# Mutating an antibody Fv against a GYD domain-containing protein

A glutamate sits near the end of a helix in this GYD domain-containing protein, and the starting antibody reaches it with both variable domains.

Target sequence: MTTYVLLLNWTELGIRNVRESPKRLDAARRQLEEMGGSFKDFYLTMGEHDMVAICEAPDDAVAARFAITLGMNGNVRTRTLKAFPEAAYRELIGTL

Starting Fv: VH: QVQLQESGPGLVAPSQSLSITCTVSGFTETYLMDNWVRQPPGKGLEWLGMINIAGGTFYNSALKSRLSISKDNSKSQVFLKMNSLHTDDTARYYCARKNNLAMPYWGQGTTLTVSS VL: DIVLTQSPASLSASVGETVTITCRASGNIDNWVAWYQQKQGKSPQLLVYYASNLADGVPSRFSGSGSGTQYSLKINSLQPDDFGSYYCQHVLASPYTFGGGTKLEIK

The predicted pose of the binder on its target:
Amino acid sequence: MTTYVLLLNWTELGIRNVRESPKRLDAARRQLEEMGGSFKDFYLTMGEHDMVAICEAPDDAVAARFAITLGMNGNVRTRTLKAFPEAAYRELIGTL
Amino acid sequence: QVQLQESGPGLVAPSQSLSITCTVSGFTETYLMDNWVRQPPGKGLEWLGMINIAGGTFYNSALKSRLSISKDNSKSQVFLKMNSLHTDDTARYYCARKNNLAMPYWGQGTTLTVSS
Amino acid sequence: DIVLTQSPASLSASVGETVTITCRASGNIDNWVAWYQQKQGKSPQLLVYYASNLADGVPSRFSGSGSGTQYSLKINSLQPDDFGSYYCQHVLASPYTFGGGTKLEIK
Repeated sequence: MTTYVLLLNWTELGIRNVRESPKRLDAARRQLEEMGGSFKDFYLTMGEHDMVAICEAPDDAVAARFAITLGMNGNVRTRTLKAFPEAAYRELIGTL
Repeated sequence: QVQLQESGPGLVAPSQSLSITCTVSGFTETYLMDNWVRQPPGKGLEWLGMINIAGGTFYNSALKSRLSISKDNSKSQVFLKMNSLHTDDTARYYCARKNNLAMPYWGQGTTLTVSS
Repeated sequence: DIVLTQSPASLSASVGETVTITCRASGNIDNWVAWYQQKQGKSPQLLVYYASNLADGVPSRFSGSGSGTQYSLKINSLQPDDFGSYYCQHVLASPYTFGGGTKLEIK
């Protein structure tokens, strides 16, 4: 399992229908689970991004397909970061 | 050549168990999910369940107490097990592979008859 | 679970006619719907995915449309090869239920 940070912003359509956002989140969580991944955390955020999600997926291709499917209905745009959890970060730095 | 091929016992007595194997070849995609669908004679399609690439299983709500889906990646095989068979379980059983949007790949199906 | 109600259950039409099959969902499925054709004795074949996109090799006389809870498959200028059964399916989240089917017969 690889960790990803999704930085999300509502599109104009997404914010106009923002009352549907929790249902859209529930559907997205379920879709990722059925693809073999999982949501670890989700935050509504203030600032440059509207939401942040911490996800796991089996590989980069599954993560990419999930991010694309999130955007297909036109409610959000995503930026995806491939992430190293703290233990992996410490191991990486420790071998320099 | 992408191919899905089901094999099963053909005829089973009521109250017994079914085991059907789907042999998968020609796929390299990691995102495809293995699904089982059945069709009783002259009737519609009924989704039975799925197994994802991580081994997570999802079942038809009405049947889940009787169903078990598993796979052996080393043999490229997916298994459907169904317990406590009834004559109503007589159907053609398909394996199919799903992407995010649809089920584009289907086997030929195998017929199960439940009769004493 | 989302129930798909497909109508009509059967339909008779002549070659050259245009027909429309409908699929109503018990809840919003957000275009996560596919359509399949099944000829007698054969496995289902994908026609349409994500409500309106034709699968590879499907003739342009087929079209899908709809949104929310209401979806349609339209077949323009029916050909002899188009007779058979048609199913909608949602793929929003499991269970991935099918509609009851529509049998399209030659008049």

Numbering is sequential along each chain. Antibody residues carry VH or VL, and the rest belong to the target. All structures and binding effects here come from computation, not experiment.

That glutamate is E34, and it shares its helix with A27, R30, Q31, E33 and M35. Another helix presents R65, T69 and M72, followed by N73 in a loop. Each candidate is compared with the working design, the best one so far.

## VL D30→T and VL Y96→F

Predicted affinity decreases. In CDR-L1, threonine keeps the backbone hydrogen bond to N73 but loses the packing. In CDR-L3, phenylalanine still lies against E34 but lacks the hydroxyl that bonded to it. That is a plausible cost, though the two mutations cannot be separated.

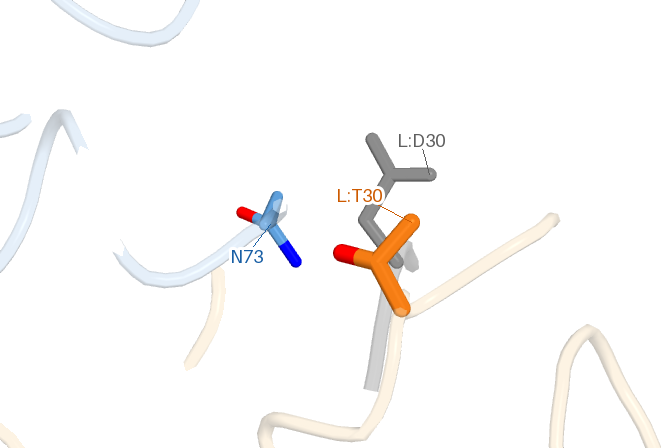
VL D30→T beside N73, with the old side chain gray, the new one orange and target residues blue. Throughout, dashed lines are the polar contacts of just the one model drawn; some don't hold up in repeat predictions, and the text doesn't count them.

## VL Y96→S

This mutation is predicted to be deleterious. Serine has a hydroxyl but seems too short to deliver it, and both the hydrogen bond and the packing with E34 disappear. VH M33 now packs against the glutamate and VH K98 forms a salt bridge with it, evidently without making up the difference.

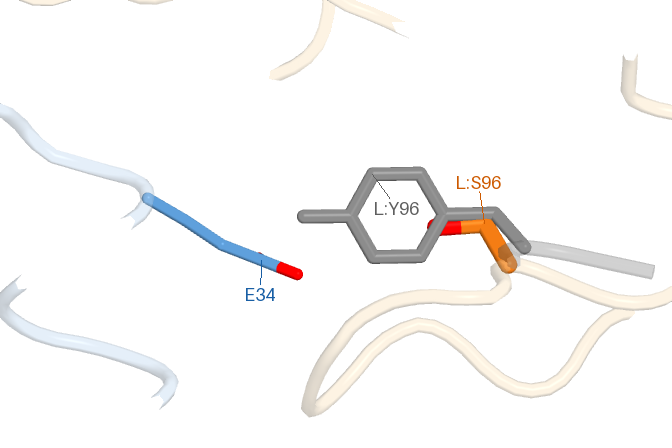
VL Y96→S and the target's E34.

## VL Y50→W

Predicted affinity increases, and this becomes the working design. The CDR-L2 tyrosine rests on M72 and hydrogen-bonds to N73. Tryptophan gives up that bond and covers both residues, while VL W32 gains contact with Q31. A broader ring probably suits the exposed methionine and the amide beside it.

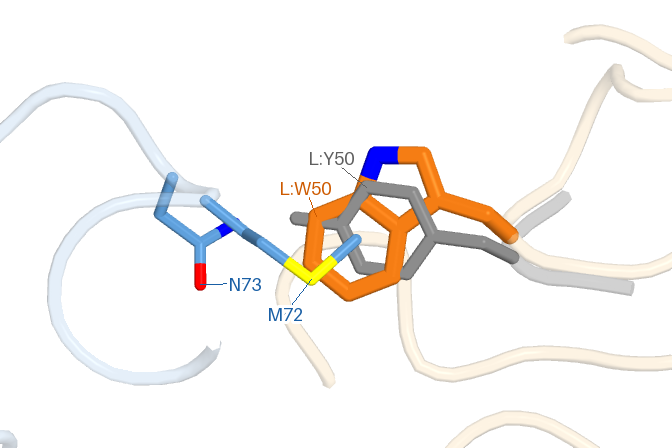
VL Y50→W with M72 and N73.

## VH M50→Y

Here predicted affinity decreases sharply. The CDR-H2 methionine only grazes E34, whereas tyrosine packs against it, as does VH M33, and VH K98 gains a salt bridge. However, VH F58 and the VL S94 backbone lose E34, and VH N100 shifts from T69 to R65. In these surroundings the ring appears to disturb its neighbors.

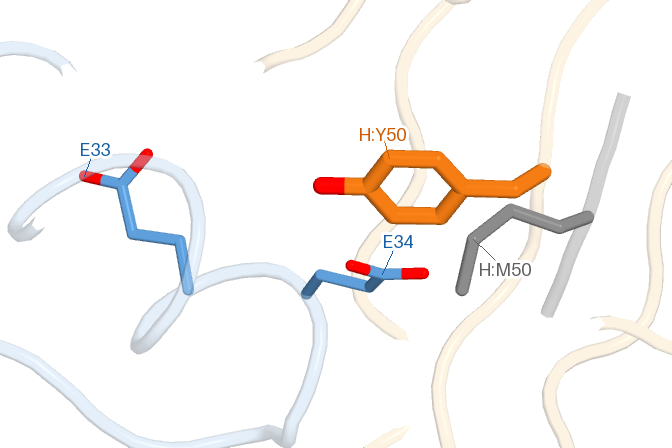
VH M50→Y near E33 and E34.

## VH I53→T

The change is predicted to be neutral and is not kept. This CDR-H2 isoleucine brushes M35 and P58, and threonine brushes only M35. VH A54 also leaves G36, suggesting that this edge of the interface contributes little.

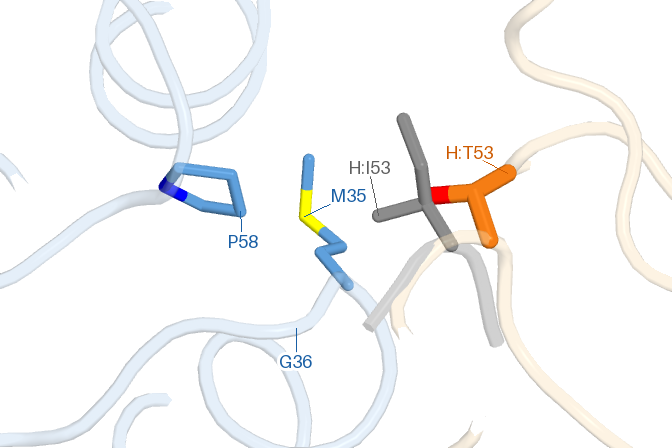
VH I53→T with M35, G36 and P58.

## VH Y31→F and VL D30→V

Together these lower predicted affinity. Phenylalanine in CDR-H1 keeps R65 and adds A61, while valine trades the backbone bond to N73 for packing. Elsewhere, CDR-H3 loses its packing on T69 and M72, and VH A54 loses G36. Those losses may outweigh the added nonpolar contact.

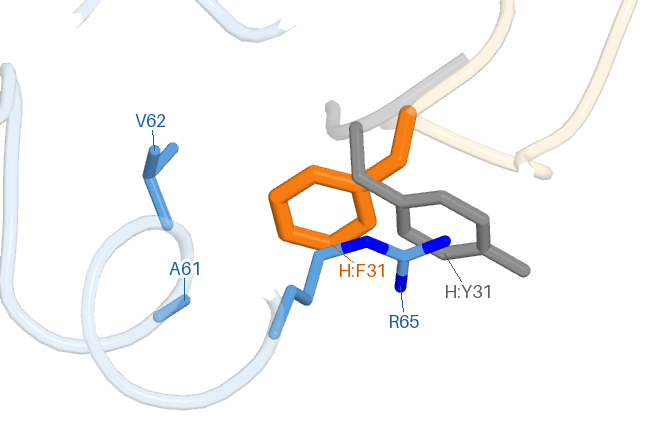
VH Y31→F with A61, V62 and R65.

## VL W32→L and VL S94→G

The pair is predicted to be deleterious. The CDR-L1 tryptophan spans Q31 and T69 and hydrogen-bonds to N73, while leucine barely reaches Q31 and N73. Glycine in CDR-L3 preserves the backbone bonds to R30 and E34 but not those of the serine hydroxyl. VL W50 and VL Y96 also lose some packing, and either truncation could be responsible.

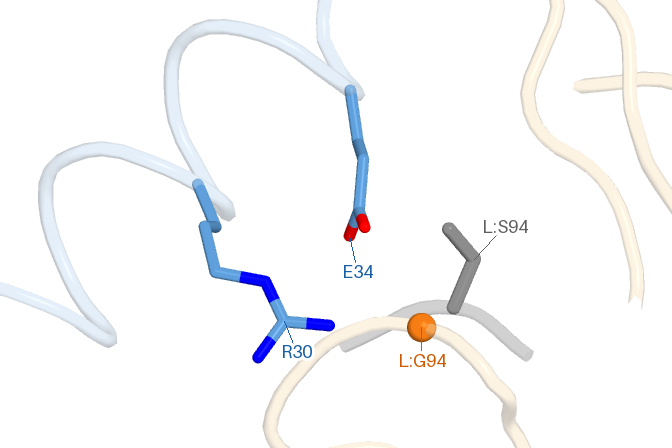
VL S94→G beside R30 and E34.

## VH L101→N and VL A93→N

Predicted affinity is essentially unchanged, so the working design stays. Asparagine at VH 101, in CDR-H3, gives up most of leucine's contact with M72. At VL 93, in CDR-L3, it keeps R30, packs on A27 and bonds to the A27 backbone. A loss and a gain may cancel, or both may be minor.

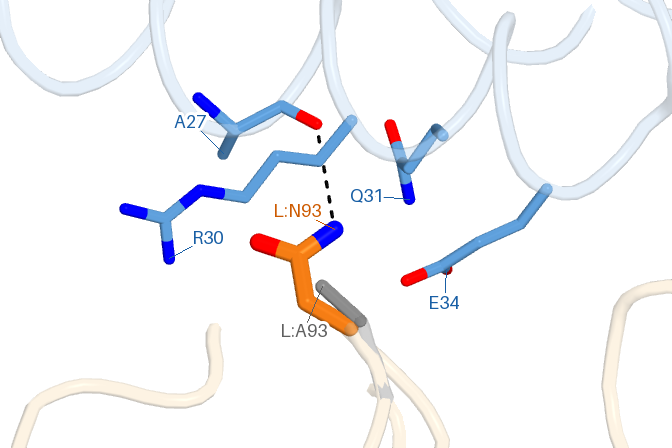
VL A93→N with A27, R30, Q31 and E34.

## VH N52→S and VH F58→L

Predicted affinity decreases greatly. In the working design, VH N52 hydrogen-bonds to the backbone of E33 and E34, and VH F58 lies against both residues. Shrinking the two may remove CDR-H2's hold on the helix end, but the candidate cannot be placed reliably, so its contacts are unknown.

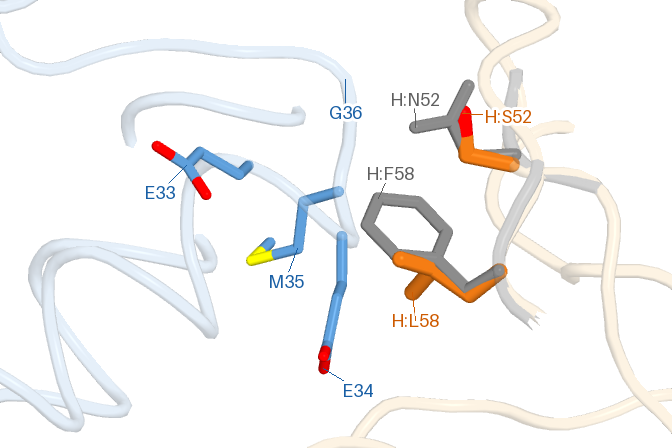
VH N52→S and VH F58→L, laid onto the earlier design's pose, with E33 through G36.

## VH M33→S and VH N100→D

This combination is predicted to be beneficial, and both mutations are carried forward. Serine in CDR-H1 drops methionine's faint contacts with E34 and M35. Aspartate in CDR-H3 stays against T69 and adds a salt bridge to R65, while VL N31 replaces VL W32 in bonding to N73. The charge pair is an attractive explanation, but removing bulk near E34 could matter too.

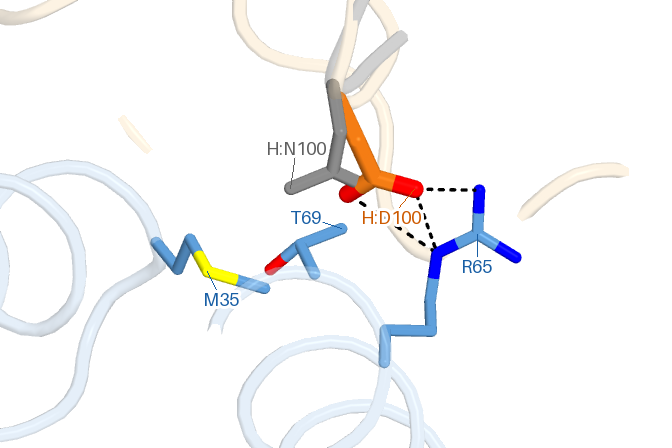
VH N100→D with M35, R65 and T69.

## VL D30→L

Predicted affinity decreases with this single mutation. The backbone bond to N73 survives, as it can with many side chains, but VL N31 loses its bond to N73 and VH I53 leaves P58. Aspartate may help position CDR-L1, although the local contacts do not really explain the result.

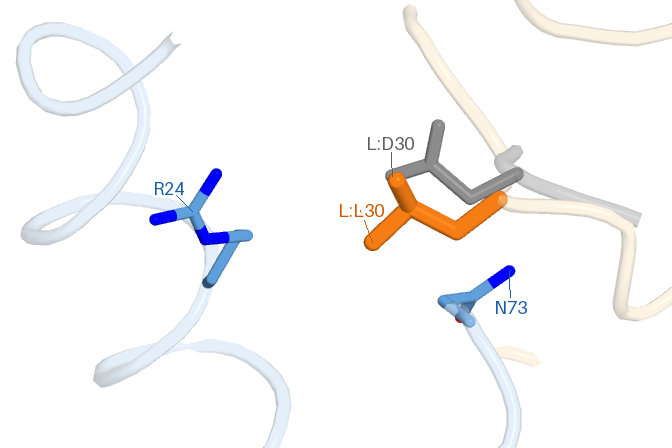
VL D30→L near R24 and N73.

## VL Y96→D

The mutation is predicted to be strongly deleterious. A ring that packs on E34 and donates a hydrogen bond gives way to a carboxylate close to the glutamate's own, so repulsion is the likely problem. VL L92 and VL N31 also lose their bonds to Q31 and N73. A new salt bridge from VH K98 to E34 does not compensate.

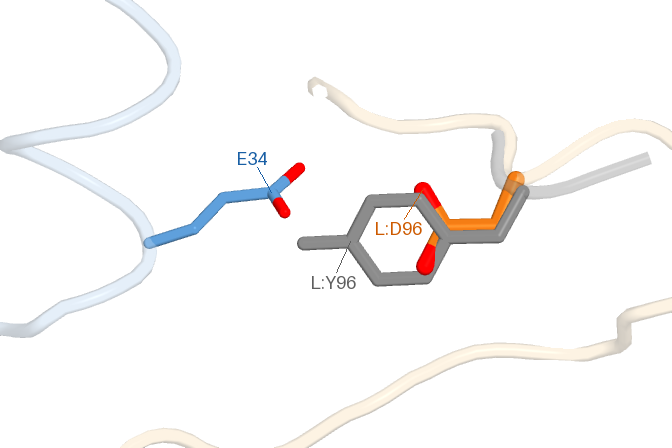
VL Y96→D next to E34.

## VH L101→I and VL N31→Y

A large decrease in affinity is predicted. Isoleucine, branched nearer the backbone, hardly reaches M72. Tyrosine in CDR-L1 only skims N73, where asparagine made a hydrogen bond, though VL W32 regains its own. These modest changes do not fully account for so large a drop.

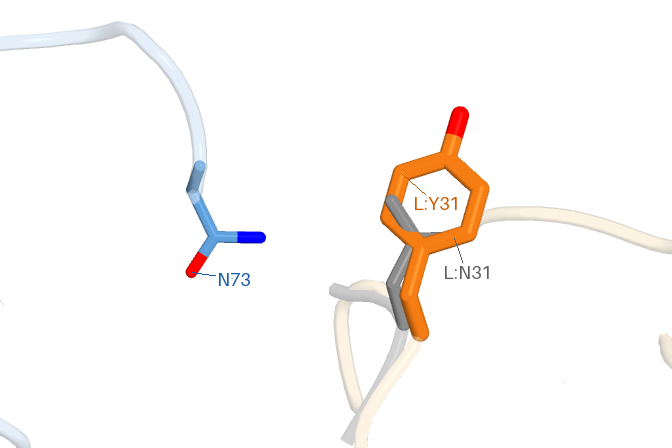
VL N31→Y beside N73.

## VL D30→Y and VL L92→R

These mutations reduce predicted affinity. Tyrosine packs on N73 in place of the backbone bond. In CDR-L3, leucine rests on A27 and bonds through its backbone to Q31, whereas arginine makes only glancing contacts, including one with the like-charged R24. VH Y31 gains D59 and A61, but the looser VL fit seems to count for more.

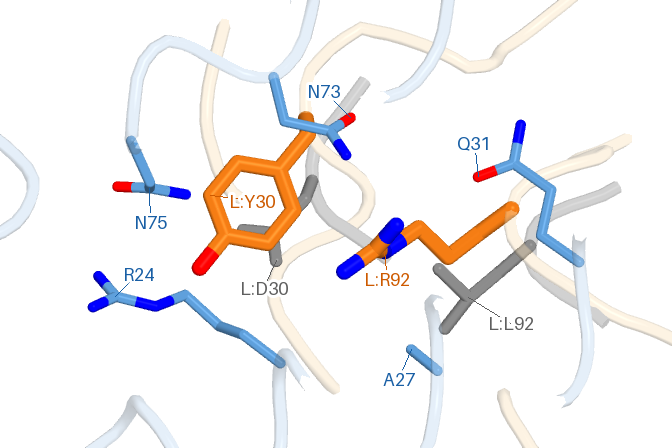
VL L92→R and VL D30→Y with R24, A27, Q31, N73 and N75.

## VH N52→K and VL W50→M

Predicted affinity falls steeply. The pair removes the amide that bonds to the E33 backbone and the ring that covers M72 and N73. No dependable pose emerges, so there is no evidence that lysine reaches the nearby glutamates, and neither mutation can be singled out.

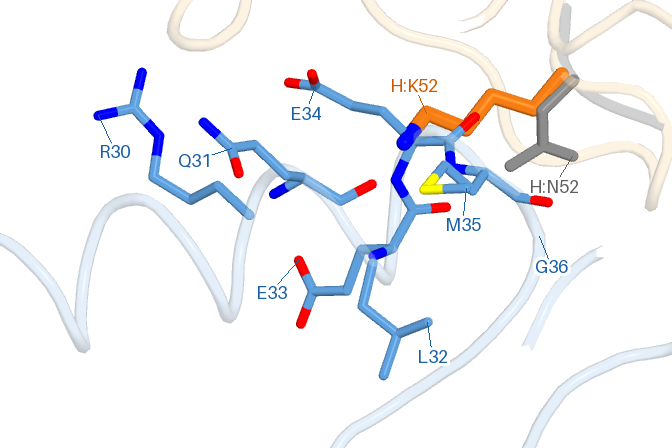
VH N52→K, laid onto the earlier design's pose, with R30 through G36.

## VH D100→R and VH L101→S

This CDR-H3 pair is predicted to be highly deleterious. Arginine lies across Q31, M35 and T69 but forfeits the salt bridge and brings positive charge toward R65. Serine loses M72 altogether. Both changes plausibly weaken the grip on that helix.

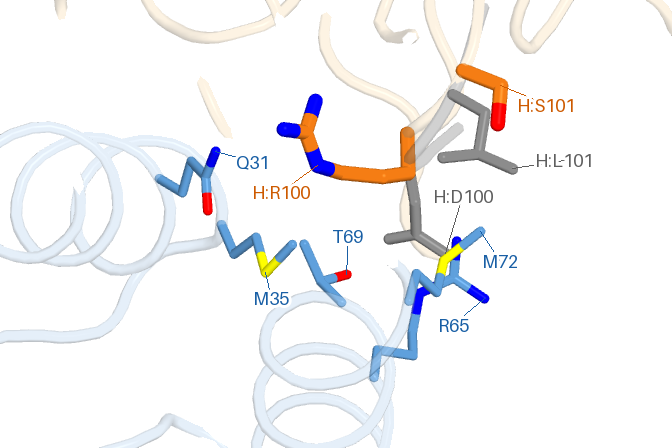
VH D100→R and VH L101→S with Q31, M35, R65, T69 and M72.

## VH M50→Y and VH D100→N

Predicted affinity increases, and the working design takes both mutations. Tyrosine packs on E34 as methionine did, and now VH L32 and VH S33 join it, the serine adding a hydrogen bond. The restored asparagine replaces the salt bridge with hydrogen bonds to R65 and T69. CDR-H2 lets go of P58 and G36, and VH F58 leaves E33.

This candidate differs from the earlier VH M50→Y candidate only in having serine at VH 33. That mutation therefore accounts for their very different predictions, probably by making room for the ring.

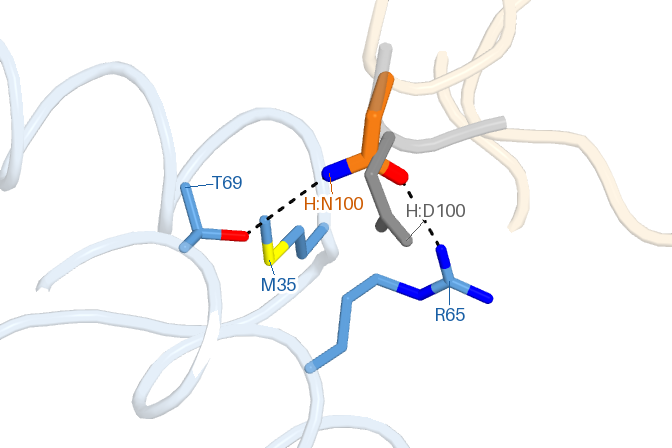
VH D100→N with M35, R65 and T69.

## VL N28→Y and VL P95→A

Predicted affinity decreases markedly. Tyrosine in CDR-L1 exchanges a hydrogen bond to E20 for packing on R24. Proline only grazes R30, yet with alanine in its place, VL L92 and VL S94 lose their backbone bonds to Q31 and R30. Proline may hold CDR-L3 in shape, though its effect is not isolated.

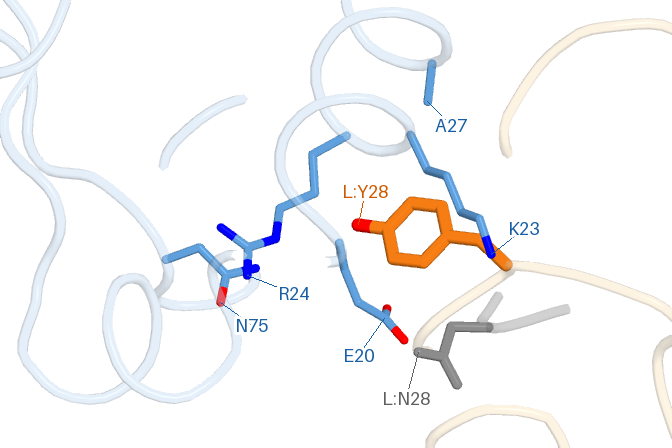
VL N28→Y with E20, K23, R24, A27 and N75.

## The final design: VH M33→S, VH M50→Y and VL Y50→W

The best design carries these three mutations, with VH 100 back at its original asparagine. Its predicted affinity is far higher than that of the starting Fv, and its interface is modelled with confidence.

Final Fv: VH: QVQLQESGPGLVAPSQSLSITCTVSGFTETYLSDNWVRQPPGKGLEWLGYINIAGGTFYNSALKSRLSISKDNSKSQVFLKMNSLHTDDTARYYCARKNNLAMPYWGQGTTLTVSS VL: DIVLTQSPASLSASVGETVTITCRASGNIDNWVAWYQQKQGKSPQLLVYWASNLADGVPSRFSGSGSGTQYSLKINSLQPDDFGSYYCQHVLASPYTFGGGTKLEIK

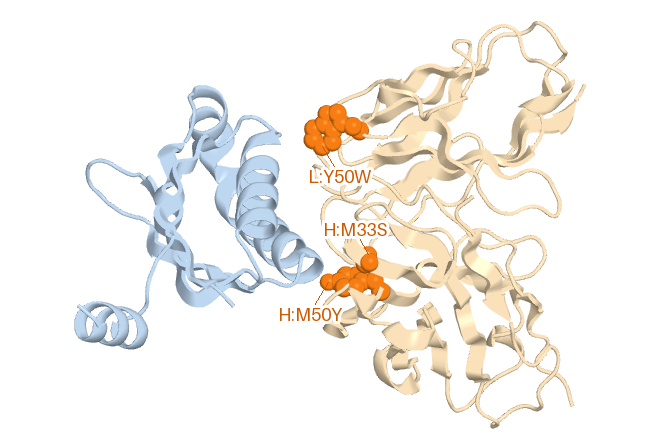
The final complex, with the target pale blue, the Fv pale orange and side chains that differ from the start as orange spheres.

## What this target wants from a binder

The predictions favor enclosing E34 with rings and hydrogen-bond donors. VL Y96 supplies both, VH Y50 and VH L32 pack alongside, VH S33 adds a hydroxyl and VH K98 a countercharge. Tyrosine at VH 50 is favored with the small serine at VH 33 and disfavored with methionine.

Along the same helix, they favor keeping VH N52 on the E33 backbone, VH F58 against R30, and CDR-L3 intact, with VL L92 and VL S94 bonding to Q31 and R30. VL N28 adds a polar contact with E20. Most of this evidence comes from paired mutations.

The other helix appears to prefer broad aromatics, VL W50 on M72 and VL W32 on T69, and a short polar side chain at VH 100, either asparagine or aspartate, facing R65. Every candidate that replaces VL D30, beside N73, has lower predicted affinity, whereas VH 53 tolerates threonine.

The predictions argue against a short or acidic residue at VL 96 and, less directly, against arginine facing R65 or R24. Above all, they disfavor adding a contact at the cost of the hydrogen bonds and packing around it.